# Side-chain replacements in a nanobody against arsenate reductase

The target was arsenate reductase (glutaredoxin) from Cytophagia, and the binder was a nanobody of 122 residues.

Target sequence: MITIYGIPACNTMKKAFDFLKNQSVSYEFHDYKKKSISPETLSLFLEKLGPATVLNKNGSTYKQLDDDTKKSLENPDSLFEFLQQKTSAIKRPILVDGERILAGFDEEKMHAWLNK

Starting design: EVQLVESGGGLVQPGGSLRLSCAASGFTFSSSIMGWFRQAPGQEREFVAWIGRGAGNTYYSDSAKGRFTISRDNAKNTVYLQMNSLKPEDTGVYFCAKLDIKRSTFKLTPSWGQGTQVTVSS

All structures and outcomes were computed rather than measured, so every effect on binding is a prediction. Numbering runs sequentially along each chain, without an antibody scheme.

The starting design sat on a largely helical surface. In CDR3, Phe106 lay against target Leu46, Pro51, Pro76 and Leu79, Ile101 met target Phe80, and the backbones of Phe106 and Leu108 hydrogen-bonded to target Ser43. In CDR2, Arg53 formed a salt bridge with target Glu81, Trp50 touched target Pro39 and Phe80, and Tyr59 covered the target from Ser36 to Pro39.

## Trial 1: G52R and F106T

The variant carrying G52R and F106T had far lower predicted affinity than the starting design. Binder Gly52 had grazed target Glu81, while Phe106 had covered a hydrophobic patch. No reliable pose emerged, so crowding by arginine and lost packing with threonine were both possible causes.

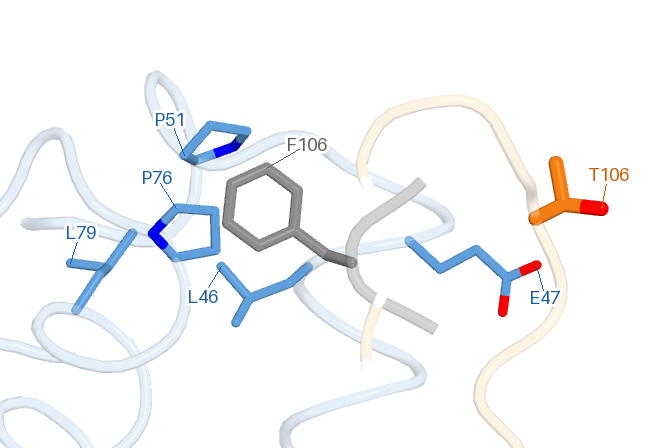
F106T laid onto the earlier pose, with the old side chain gray, the new one orange, and target Leu46, Pro51, Pro76 and Leu79 blue. The close-ups each come from a single predicted structure, whose polar contacts are dashed; the text goes by what most predictions agree on, which may be fewer bonds.

## Trial 2: F106P

With F106P, binding was predicted to be severely compromised. The variant could not be placed with confidence. Proline lacks an aromatic ring and constrains the main chain, so it may have disturbed both the hydrophobic packing and the backbone hydrogen bond to target Ser43.

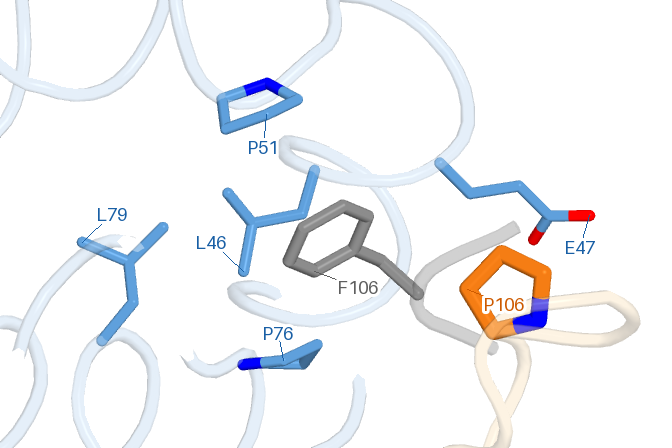
F106P laid onto the earlier pose beside target Leu46, Pro51, Pro76 and Leu79.

## Trial 3: R103W and K107N

Given R103W and K107N, computed binding dropped sharply. Binder Arg103 had rested on target Pro76, and Lys107 had brushed target Ser43 and Glu47. The new pose was uncertain; added bulk or the loss of positive charge near an acidic surface could have been responsible.

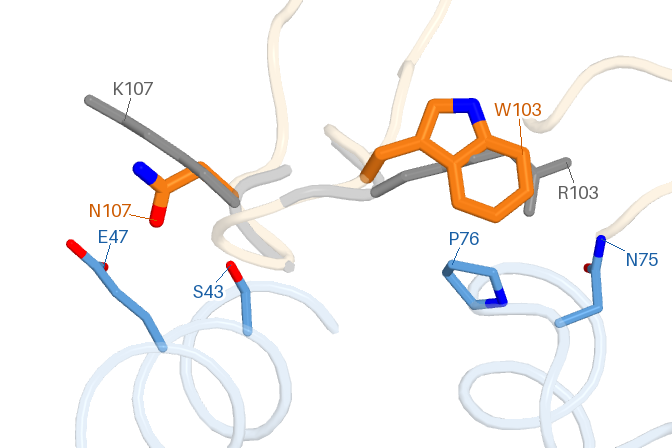
R103W and K107N with target Ser43, Glu47, Asn75 and Pro76.

## Trial 4: I101L

I101L rendered the nanobody a stronger predicted binder and was carried forward. Leucine lay against target Phe80, as isoleucine had. Branching farther from the backbone may have improved the fit, although the contacts alone did not explain the gain.

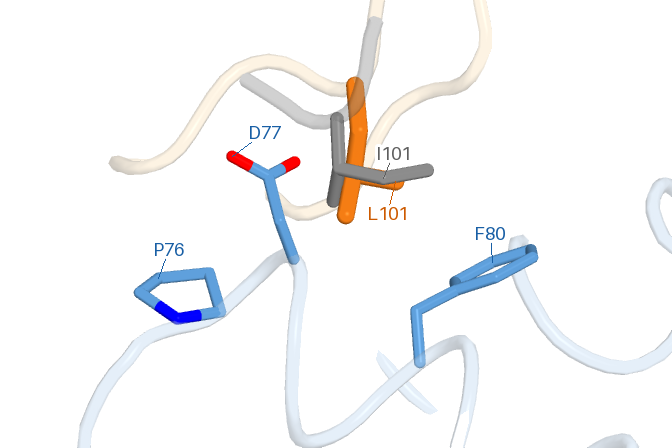
I101L with target Pro76, Asp77 and Phe80.

## Trial 5: L101D

The L101D variant's predicted affinity was far below that of the best design so far. Whereas leucine had met target Phe80, aspartate yielded no dependable pose. A carboxylate was probably ill suited to that nonpolar ring and to nearby target Asp77.

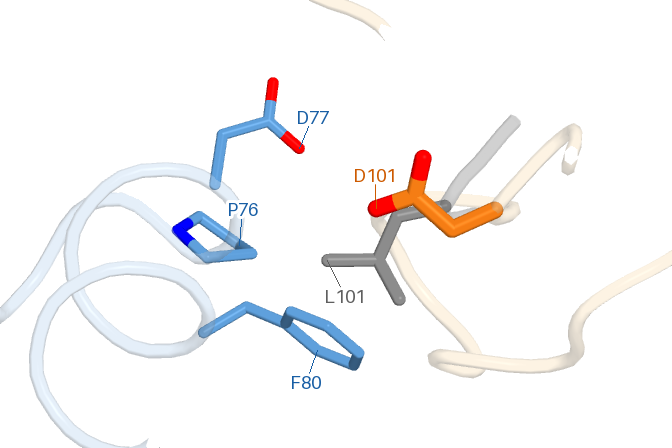
L101D with target Pro76, Asp77 and Phe80.

## Trial 6: F106M

F106M was expected to compromise binding. Methionine kept the backbone hydrogen bond to target Ser43 and still reached Leu46 and Pro76, but lost Pro51 and Leu79. A flexible chain apparently covered this patch less well than a ring, and a new salt bridge from binder Lys107 to target Glu47 did not make up the difference.

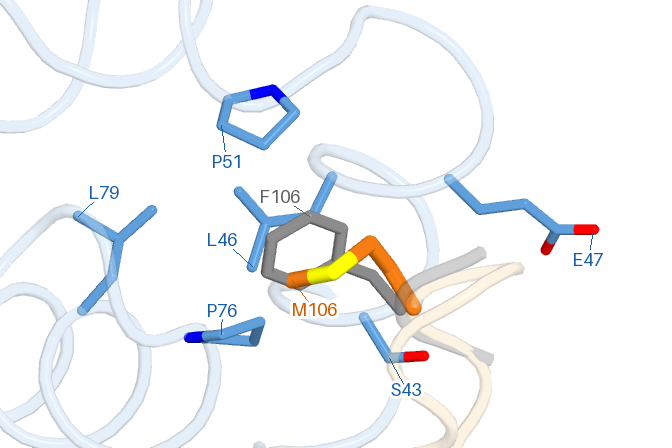
F106M with target Ser43, Leu46, Pro51, Pro76 and Leu79.

## Trial 7: R103S and K107R

With R103S and K107R, modelled binding stayed about level, and neither was kept. Binder Ser103 still touched target Pro76 but lacked the salt bridge that Arg103 made to target Asp77 in the best design so far. Binder Arg107 formed a salt bridge with target Glu47, where lysine had only packed. Loss and gain may have cancelled.

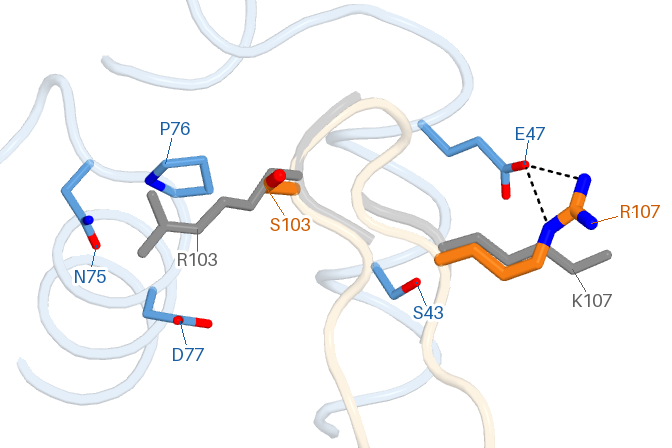
R103S and K107R with target Glu47, Pro76 and Asp77.

## Trial 8: R53N and F106T

Together, R53N and F106T made the nanobody a far weaker predicted binder. Binder Arg53 had paired with target Asp77 and Glu81, which neutral asparagine could not do ionically, and threonine again removed the ring at binder position 106. No trustworthy pose was found, and the two effects could not be separated.

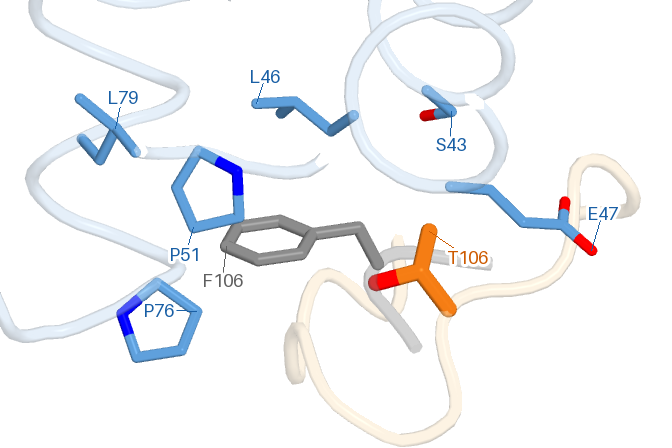
F106T with target Ser43, Leu46, Pro51, Pro76 and Leu79.

## Trial 9: T105S and K107E

Computed affinity with T105S and K107E was lower than that of the best design so far. Binder Ser105, like the threonine before it, only skimmed the target. Binder Glu107, however, put a negative charge beside target Glu47, where lysine had rested, making repulsion the likelier explanation.

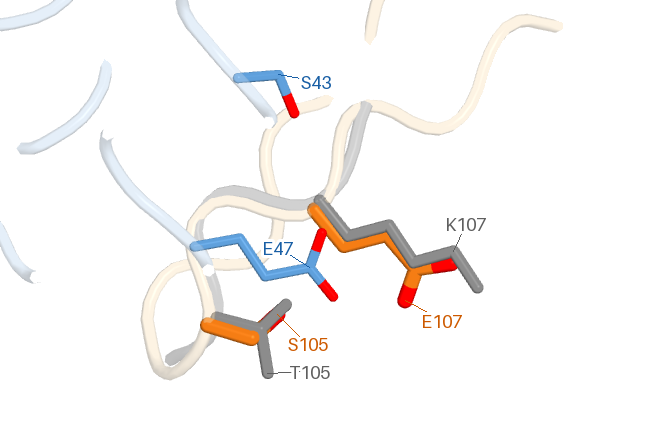
T105S and K107E with target Ser43 and Glu47.

## Trial 10: D100E and F106Y

With D100E and F106Y, binding was predicted to improve, and both replacements were carried forward. Binder Tyr106 preserved phenylalanine's hydrophobic contacts and its backbone bond to target Ser43. Binder position 100 had no lasting contact before or after. These unchanged contacts did not reveal which replacement helped.

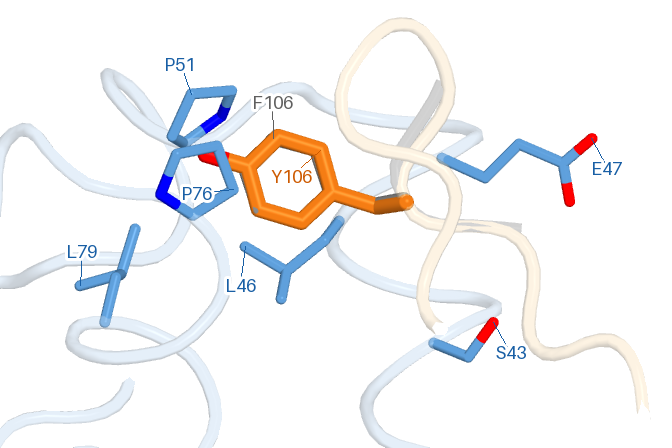
F106Y with target Ser43, Leu46, Pro51, Pro76 and Leu79.

## Trial 11: R53H and T105K

Given R53H and T105K, predicted binding fell steeply. Binder His53 hydrogen-bonded to target Glu81 but lost arginine's salt bridge there and its contacts with target Asp77 and Ser78. The bridge from binder Arg103 to target Asp77 also disappeared. Binder position 105 still only grazed target Glu47, so the shorter, mostly neutral histidine was the more plausible cause.

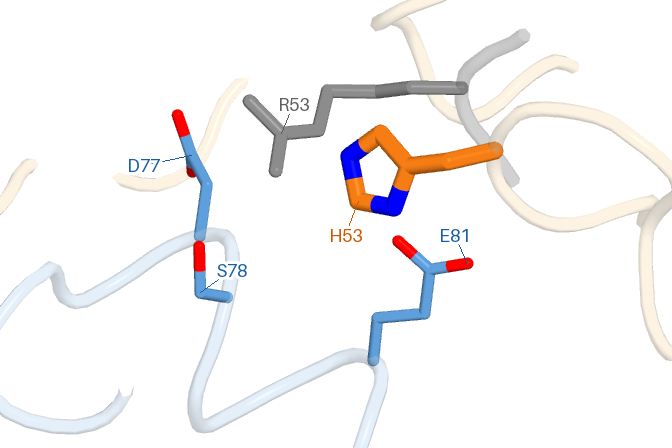
R53H with target Asp77, Ser78 and Glu81.

## Trial 12: I33M and K102N

I33M and K102N rendered the nanobody a far stronger predicted binder, and both were kept. Binder Ile33 had scarcely reached target Glu81, whereas Met33 settled against target Phe80. Binder Asn57 gained hydrogen bonds to target Gln84 and the Glu81 backbone, although Tyr106 lost target Leu79. Neither residue at binder position 102 made steady contact, which pointed to methionine's reach without isolating it.

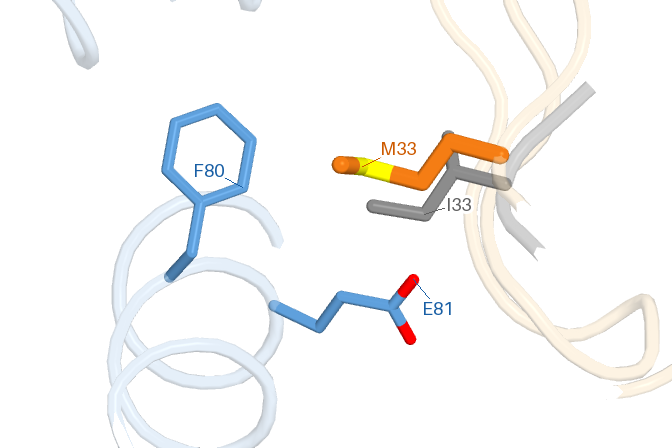
I33M with target Phe80 and Glu81.

## Trial 13: G52S

The G52S variant's predicted affinity roughly matched that of the best design so far, which stayed in place. Serine rested against target Glu81, where glycine had hardly touched. There seemed to be room for a small side chain, but little reward.

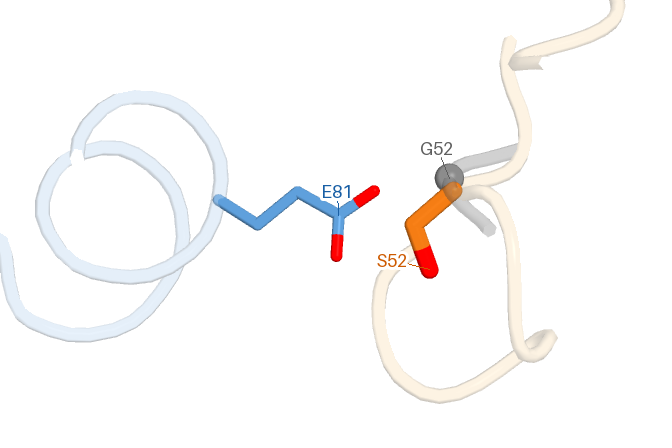
G52S with target Glu81.

## Trial 14: G56A and Y59Q

G56A and Y59Q were expected to leave binding essentially untouched, and were not kept. Binder Gln59 retained only Ser36 of the target stretch that tyrosine had covered, but hydrogen-bonded to the target Gln84 backbone. The binder Ala56 backbone bonded to target Gln85, while Asn57 lost its bonds to target Glu81 and Gln84. The exchange appeared roughly even.

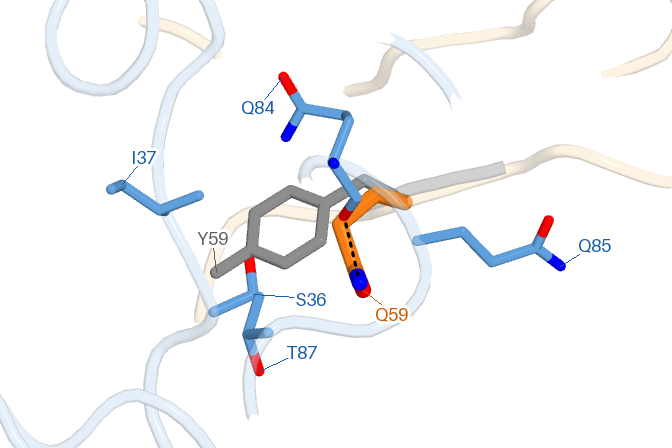
Y59Q, with the old binder laid onto the new pose, beside target Ser36, Ile37, Gln84 and Gln85.

## Trial 15: T58K

Given T58K, computed binding held about level, and threonine was retained. Both side chains merely brushed target Gln84, suggesting that this binder position contributed little.

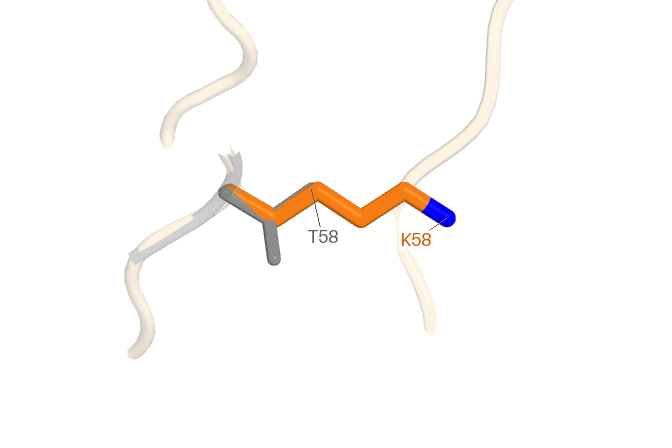
T58K, with no target residue near enough to be drawn.

## Trial 16: Y59R

Y59R made the nanobody a weaker predicted binder. Arginine left target Ser36 through Pro39 for hydrogen bonds to the backbones of target Gln84 and Gln85, and binder Asn57 lost its bond to that Gln84. Here the new contacts apparently did not repay those surrendered.

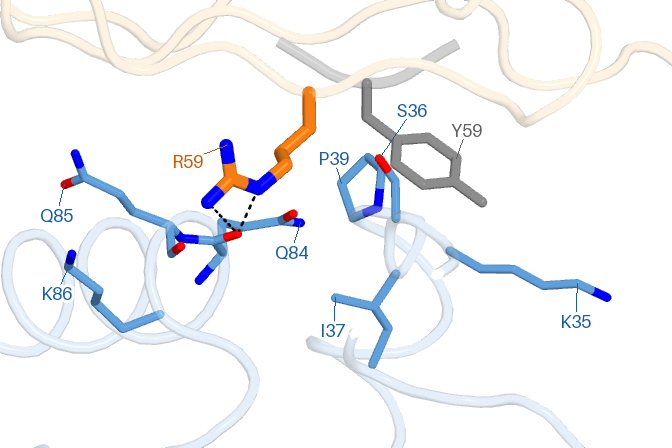
Y59R with target Ser36, Ile37, Pro39, Gln84 and Gln85.

## Trial 17: G52K

The G52K variant's modelled affinity was far lower than that of the best design so far. Lysine pressed against target Glu81 without forming a salt bridge. Binder Asn57 lost its hydrogen bonds to target Glu81 and Gln84, and Tyr59 lost target Ser36. A long side chain probably displaced CDR2 where glycine or serine had fitted.

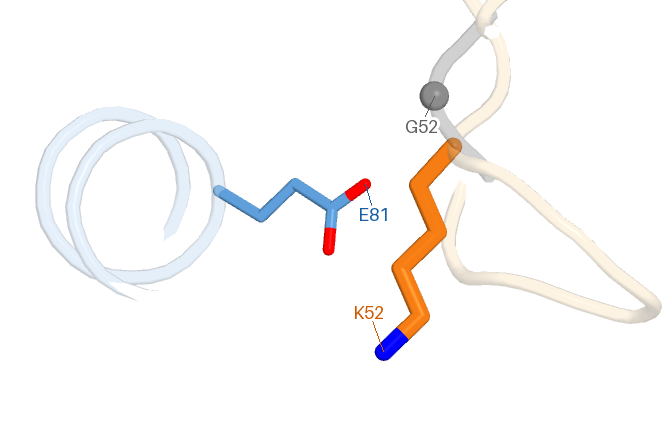
G52K with target Glu81.

## The design with I33M, D100E, I101L, K102N and F106Y

The best design overall was that of trial 12. It had a confidently modelled interface and was predicted to bind far better than the start.

Final sequence: EVQLVESGGGLVQPGGSLRLSCAASGFTFSSSMMGWFRQAPGQEREFVAWIGRGAGNTYYSDSAKGRFTISRDNAKNTVYLQMNSLKPEDTGVYFCAKLELNRSTYKLTPSWGQGTQVTVSS

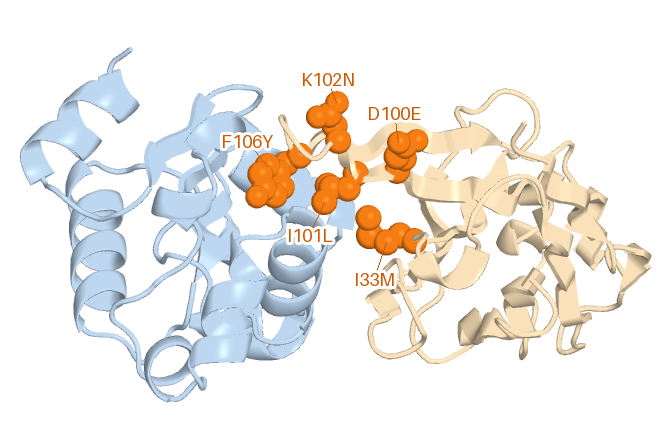
The final complex, with the target pale blue, the binder pale orange, and side chains that differ from the start as orange spheres.

## What this target wants from a binder

The predictions favored covering two nonpolar sites. An aromatic ring at binder position 106 suited target Leu46, Pro51 and Pro76, while leucine at 101 and, probably, methionine at 33 suited target Phe80. Binder Trp50, Tyr59 and Leu108 gathered around target Pro39, supported by hydrogen bonds from binder Asn57 and the backbone at 106 and 108.

For the target's acidic Glu47, Asp77 and Glu81, the predictions favored positive partners: arginine at binder position 53, lysine or arginine at 107, and, less clearly, arginine at 103. These preferences were inferred from paired replacements.

The predictions disfavored nonaromatic residues at binder position 106, negative charge at 101 and probably 107, long side chains at 52, and arginine at 59.